# An antibody Fv against the peptide chaperone PqqD

The starting design was an antibody Fv modelled across the strands and adjoining loops of PqqD, an actinomycete peptide chaperone in pyrroloquinoline quinone biosynthesis. All structures and binding outcomes here were predicted rather than measured.

Target sequence: MDPTPTGTKQTTAGTRPGVEVSGSDRPRLARHVRLAFSRTRQRPVLLHPETVVVLNGSGADILRLCDGRHTVAEIVAELGAHYDSVPGDEVRRFLARLVARRWVELADG

Starting design: VH: QVQLVQSGAEVKKPGSSVKVSCKASGGTFKNVFISWVRQAPGQGLEYLGWIYPTLDVFKYNEKFKGRVTITADKSTSTAYMELSSLRSEDTAVYYCARTVYSKRVGIIIDYWGQGTMVTVSS VL: DVVMTQSPLSLPVTLGQPASISCRSSQSLLYSDGKDYLYWFQQRPGQSPRRLIYKNSPDASGVPDRFSGSGSGTDFTLKISRVEAEDVGVYYCMQDLQATSTFGQGTKLEIK

The two are predicted to dock like this:
Amino acid sequence: MDPTPTGTKQTTAGTRPGVEVSGSDRPRLARHVRLAFSRTRQRPVLLHPETVVVLNGSGADILRLCDGRHTVAEIVAELGAHYDSVPGDEVRRFLARLVARRWVELADG
Amino acid sequence: QVQLVQSGAEVKKPGSSVKVSCKASGGTFKNVFISWVRQAPGQGLEYLGWIYPTLDVFKYNEKFKGRVTITADKSTSTAYMELSSLRSEDTAVYYCARTVYSKRVGIIIDYWGQGTMVTVSS
Amino acid sequence: DVVMTQSPLSLPVTLGQPASISCRSSQSLLYSDGKDYLYWFQQRPGQSPRRLIYKNSPDASGVPDRFSGSGSGTDFTLKISRVEAEDVGVYYCMQDLQATSTFGQGTKLEIK
Repeated sequence: MDPTPTGTKQTTAGTRPGVEVSGSDRPRLARHVRLAFSRTRQRPVLLHPETVVVLNGSGADILRLCDGRHTVAEIVAELGAHYDSVPGDEVRRFLARLVARRWVELADG
Repeated sequence: QVQLVQSGAEVKKPGSSVKVSCKASGGTFKNVFISWVRQAPGQGLEYLGWIYPTLDVFKYNEKFKGRVTITADKSTSTAYMELSSLRSEDTAVYYCARTVYSKRVGIIIDYWGQGTMVTVSS
Repeated sequence: DVVMTQSPLSLPVTLGQPASISCRSSQSLLYSDGKDYLYWFQQRPGQSPRRLIYKNSPDASGVPDRFSGSGSGTDFTLKISRVEAEDVGVYYCMQDLQATSTFGQGTKLEIK
């Protein structure tokens, strides 16, 4: 079982263009995807029952707020209370990659 | 046939810790989640957290963060829940439950242990 | 967290009569696959809870046909078409759409 390398944003699914995430979208974790903690790796992870993706601290903080009720703009604002600078474009791009992989969904409203 | 057998009742003083065990018989911990739920006398069910033993990945209810520790030993098919800094309001029956993932049905709680009464009194 | 609110909290029923228990969630439980991720559990006196019904789930072994679930989105109902003495207990709804599952407060069904 090989986890995704730490610090790499990848996933190479670079063949899925066209997913856009706006400040007004309300992201949530997809069915069967859990935000959790790996004791072995001492890092937060996304768990799909057969795979694990290791997260850095900011990725985990973004996803902790992905409850289908926060807008992306609200997530960026909340993170700004804890970090010196939160580039909204990077938050949106991070979420867009997860939406393209169907690990995050955008709720209506 | 899978059964979850929990450790016996405990009486604890405030400020101490309790560790409840949950042993699976008739099955393994592979590809299952073990959840912990408690029920105070006359009250409803309250979720504590879960562990996915195959990868040693866990999540706690934020209400109990800092006081709860959930672990598992795959070699003995036993999960553990430890609650520290006990208070009288932690008096409850503590249940473990086995949750199975299925792509067709999703994640559901299928089997419950018999419960472990933990009484916190001075 | 998703808040689950049940009503009534106490439900005295005459043997042989129908019973209805409502559950409301603070967020929609309808997922993009068209299914509602809501469960009903029964806890008889002195026993562990057991799963009764999931609106679109496979049949649970040993659950009588008189139990049925309905509703979608945020409003759900557990119905018992004819209450029997063995139905005494507390009934809980639970959501399992978000990472931390949450339960309703419970509805105590009693024979009056």

Heavy-chain and light-chain residues are marked HC and LC, and unmarked residues belong to the target. Numbering runs sequentially along each chain and follows no antibody scheme.

HC CDR2 lay along the target's R34–R39 stretch and reached across to V45, L47 and V52, while HC CDR3 sat against H32, R34 and P49. LC CDR1 covered A30, R31 and E105, and LC CDR3 met R34.

## The loops around R31 and R34

For the LC D33W variant, the interface was predicted to bind worse. The CDR1 aspartate had no consistent partner on the target, yet with tryptophan the complex could not be placed reliably. No lost side-chain contact explained this, though added bulk or the removal of a negative charge near R31 may have mattered.

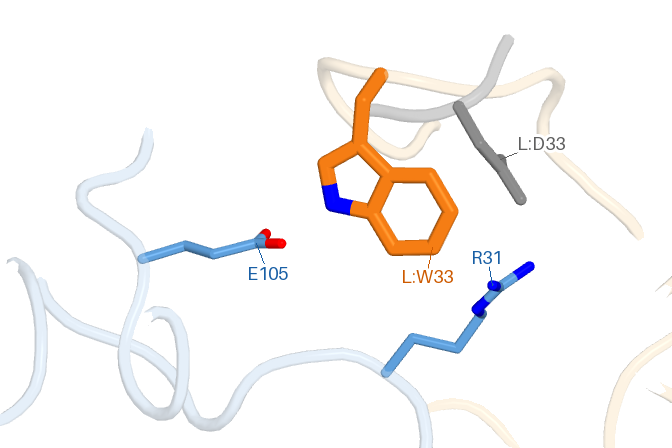
LC D33W overlaid on the earlier pose near R31 and E105, with the old side chain gray, the new one orange and target residues blue. These views use one predicted model apiece and draw its polar contacts as dashes; the text counts only contacts that most of the models share.

The computed outcome of HC I107R was a large loss of binding. The CDR3 isoleucine had rested against H32 and R34, whereas the arginine variant found no convincing pose. A positive charge beside R34 was probably repelled.

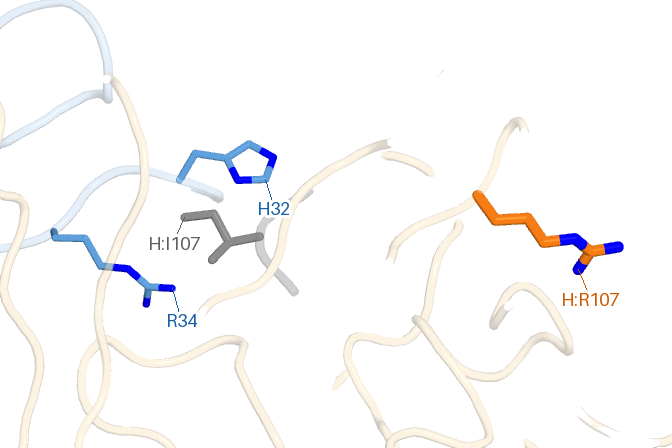
HC I107R overlaid on the earlier pose, with H32 and R34.

## The heavy chain along the target's strands

The HC D56S form was expected to grip the target far less tightly. This CDR2 aspartate had lain against R39, held by a salt bridge and a hydrogen bond between backbones. With serine the binding mode became uncertain. Since serine could in principle keep the backbone bond, the missing charge was the likelier cause.

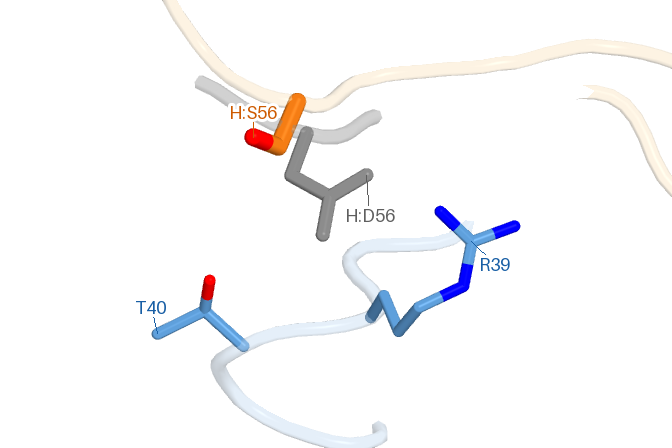
HC D56S superimposed on the earlier pose, with R39 and T40.

The prediction for HC V57L was a gain, and this variant became the working design. Valine had touched S38 and V45; leucine kept both and extended to L47, apparently filling this largely hydrophobic patch better. Its neighbours adjusted too: HC Y101 gained packing against L47 and hydrogen bonds to the H32 and L47 backbones, while HC W50 let go of R34 and L47.

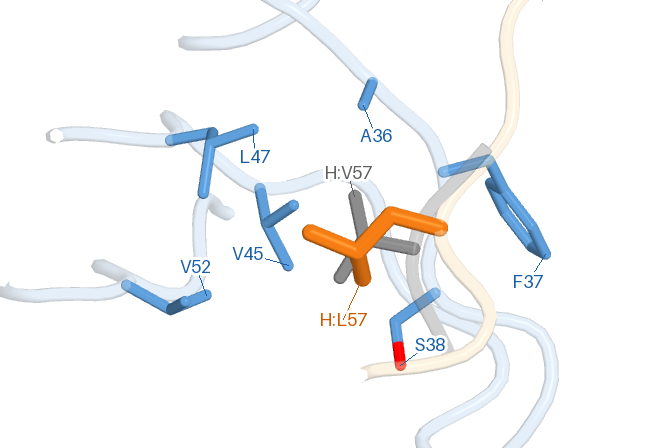
HC V57L among A36, F37, S38, V45, L47 and V52.

With HC L57Y, the modelled interface bound far worse than that of the working design. Tyrosine retained leucine's partners and added V52, but the pose shifted and HC Y60 lost a hydrogen bond to R39. The ring seemed to fit only by displacing the Fv.

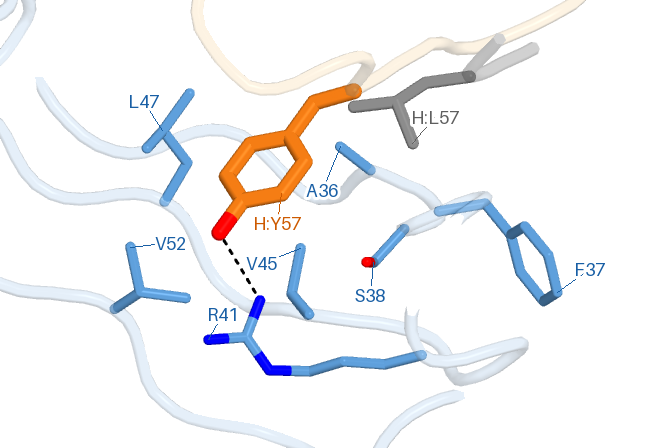
HC L57Y with A36, F37, S38, R41, V45, L47 and V52.

The predicted result of HC G106Q was a large loss of binding. The CDR3 glycine had only grazed R31, and glutamine left no dependable model of the complex. So slight a contact explained little, but the loop may have needed glycine's small size or backbone freedom.

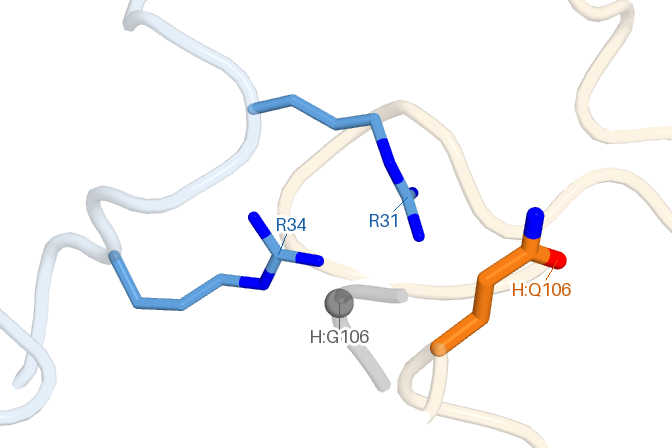
HC G106Q overlaid on the earlier pose, with R31 and R34.

The HC F58V form was computed to hold the target much more weakly. In CDR2, phenylalanine had packed against F37 and R39 while its backbone hydrogen-bonded to that of F37. The valine variant could not be docked with confidence, perhaps because so short a side chain could not replace the ring's broad surface.

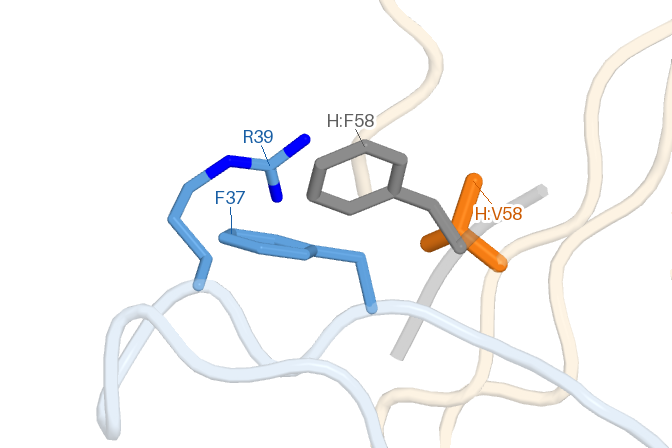
HC F58V superimposed on the earlier pose, with F37 and R39.

For HC I107Y, the prediction was a gain, and the swap joined HC V57L in the working design. Isoleucine had by then been touching only R34. Tyrosine lay against both H32 and R34, hydrogen-bonded to the H32 backbone, and used its own backbone to bond to R31. HC W50 recovered R34, while HC Y101 gave up its recently acquired contacts. A neutral ring with a polar tip plausibly suited this basic surface better than either isoleucine or arginine.

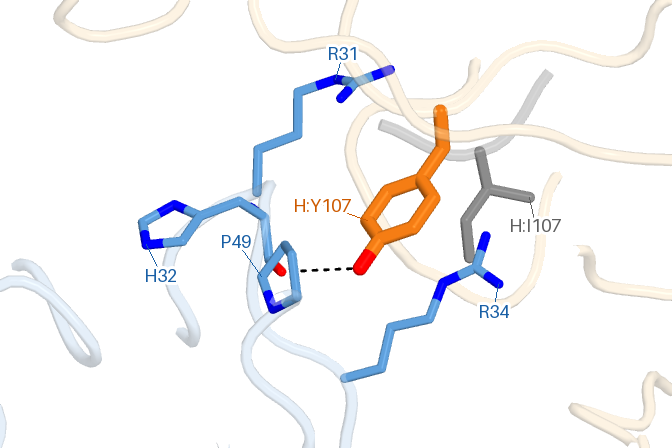
HC I107Y with R31, H32, R34 and P49.

For the HC F58I variant, the interface was modelled as binding worse. Isoleucine preserved the backbone bond to F37 and the packing against F37 and R39, but R39 lost its hydrogen bonds to HC Y60 and the framework backbone at HC I70. Together with the valine result, this suggested that the phenylalanine ring helped position R39 for its other partners.

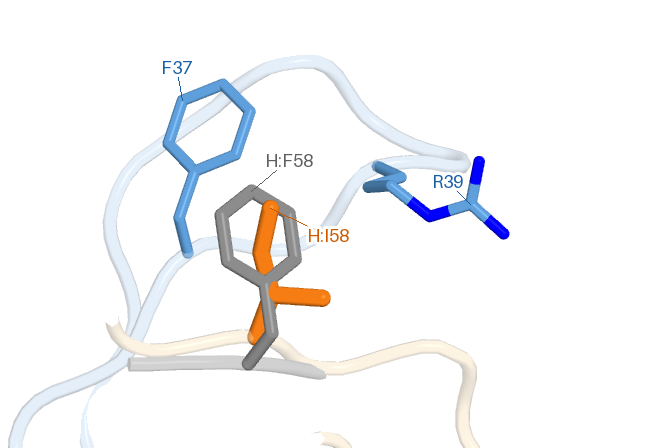
HC F58I beside F37 and R39.

The outcome computed for HC L57W was a large drop in binding. Leucine had fitted against S38, V45 and L47, whereas tryptophan yielded no trustworthy pose. As with tyrosine, the likely problem was a ring too bulky for the space.

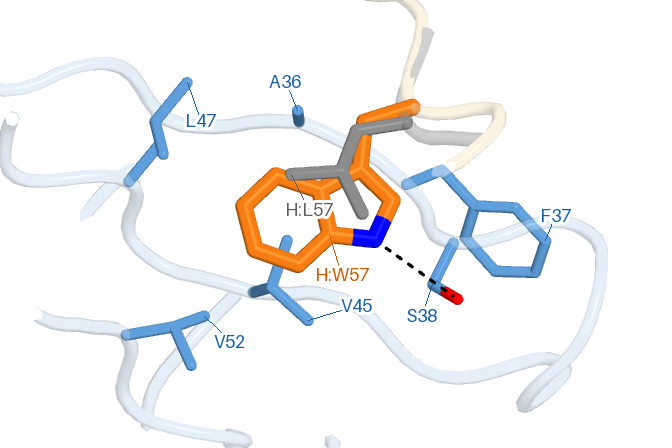
HC L57W overlaid on the earlier pose, with A36, F37, S38, V45, L47 and V52.

## LC CDR1 beside R28 and E105

The LC Y31R form was predicted to grip about as tightly as the working design and was not kept. Tyrosine had packed against R31 and E105, hydrogen-bonding to E105 and the R31 backbone. Arginine made a salt bridge to E105, bonded to the L29 backbone and lay against R28 and R31, bringing its charge close to that of R28. Elsewhere, the LC L30 backbone bonded to R28, LC D96 regained a lapsed salt bridge to R34, and LC L97 left R31. Gains and penalties appeared to cancel.

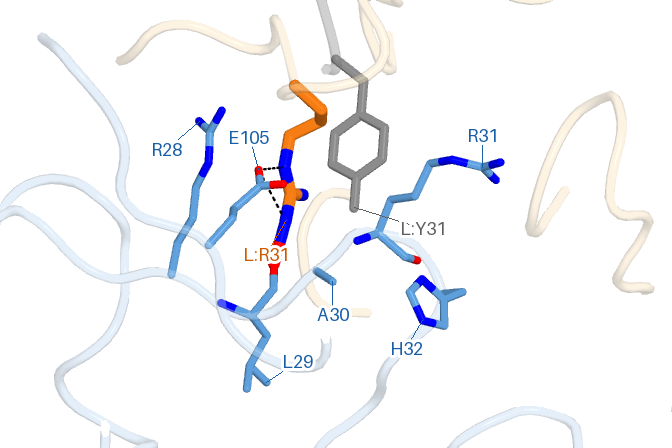
LC Y31R with R28, L29, A30, R31, H32 and E105.

The prediction for LC L30Q was no real change, so leucine stayed. It had only brushed R28, while glutamine hydrogen-bonded to R28 through its backbone and LC Y31 lost its bond to the R31 backbone. Neither side chain seemed to contribute much directly.

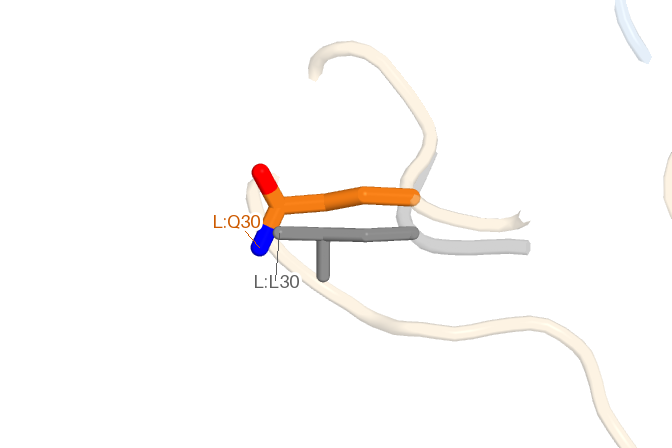
LC L30Q, with no target residue near enough to be drawn.

## LC CDR3 and its neighbours

With LC A99G, the modelled interface bound better, and the swap entered the working design. Alanine and glycine both made only glancing contact with R34, so the changes lay elsewhere. The salt bridge from LC D96 to R34 returned, the LC L30 backbone bonded to R28, and LC Y31 settled against R28. In exchange, LC Y31 lost its hydrogen bonds to E105 and the R31 backbone, and HC Y52 left L47. Glycine may have let the loop relax and the light chain reseat.

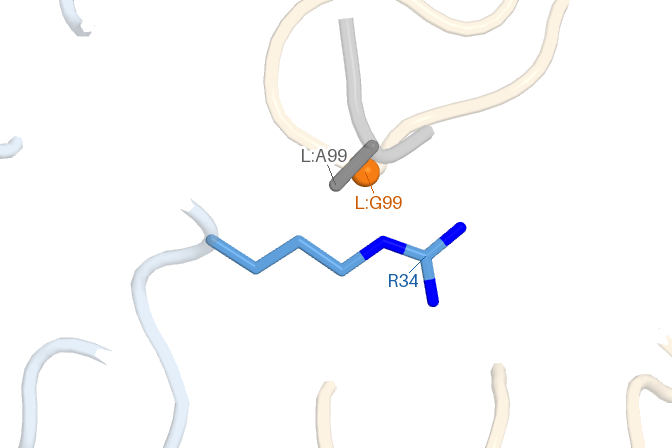
LC A99G beside R34.

The expected outcome of LC Q98I was a loss of binding. Glutamine had rested on L29, but isoleucine merely skimmed D67. LC Y31 recovered its hydrogen bonds, while the LC L30 backbone released R28. A branched, nonpolar side chain was perhaps unable to reproduce glutamine's reach.

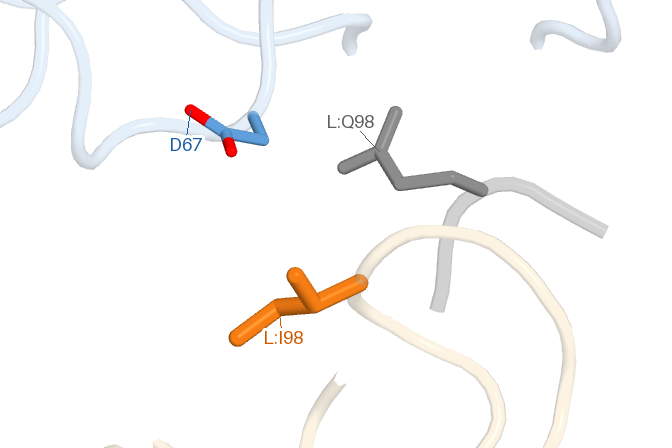
LC Q98I near D67, with the earlier binder overlaid on the new pose.

The LC D96G form was predicted to grip far less tightly. Aspartate had formed the salt bridge with R34, and glycine made no lasting contact with the target. LC Y31 also traded its packing on R28 for a bond to the R31 backbone. Leaving R34 in the interface without its countercharge was the most plausible cost.

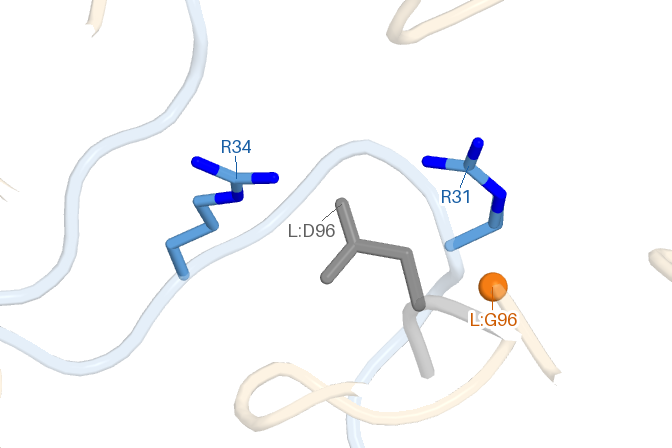
LC D96G with R31 and R34.

## What PqqD asks of a binder

The best design of the series carried HC V57L/I107Y and LC A99G. It was predicted to bind far better than the start, with a confidently modelled interface.

Final design: VH: QVQLVQSGAEVKKPGSSVKVSCKASGGTFKNVFISWVRQAPGQGLEYLGWIYPTLDLFKYNEKFKGRVTITADKSTSTAYMELSSLRSEDTAVYYCARTVYSKRVGYIIDYWGQGTMVTVSS VL: DVVMTQSPLSLPVTLGQPASISCRSSQSLLYSDGKDYLYWFQQRPGQSPRRLIYKNSPDASGVPDRFSGSGSGTDFTLKISRVEAEDVGVYYCMQDLQGTSTFGQGTKLEIK

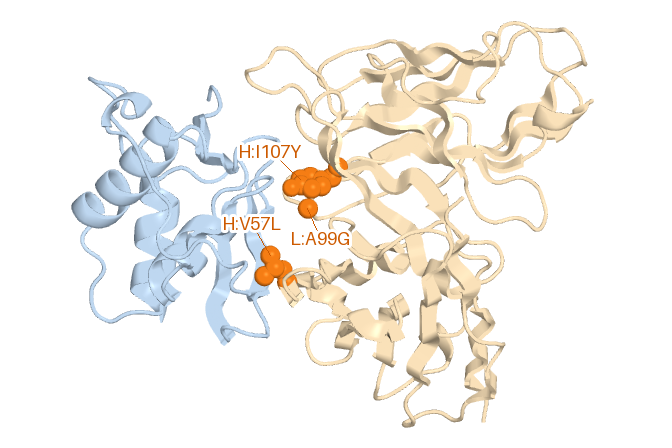
The final complex, with the target pale blue, the binder pale orange and side chains that differ from the start shown as orange spheres.

The predictions favored acidic partners for the target's arginines, with aspartate at HC 56 facing R39 and at LC 96 facing R34. Between these anchors they favored leucine at HC 57 against V45 and L47, phenylalanine at HC 58 against F37 and R39, and tyrosine at HC 107 against H32 and R34. Glycine was preferred at HC 106 and LC 99, and glutamine at LC 98, while LC 30 and LC 31 each tolerated the one swap tried.

They argued against removing either anchoring aspartate, putting a positive charge at HC 107, crowding HC 57 with an aromatic ring, replacing the HC 58 ring with a branched aliphatic side chain, or exchanging LC D33 for tryptophan.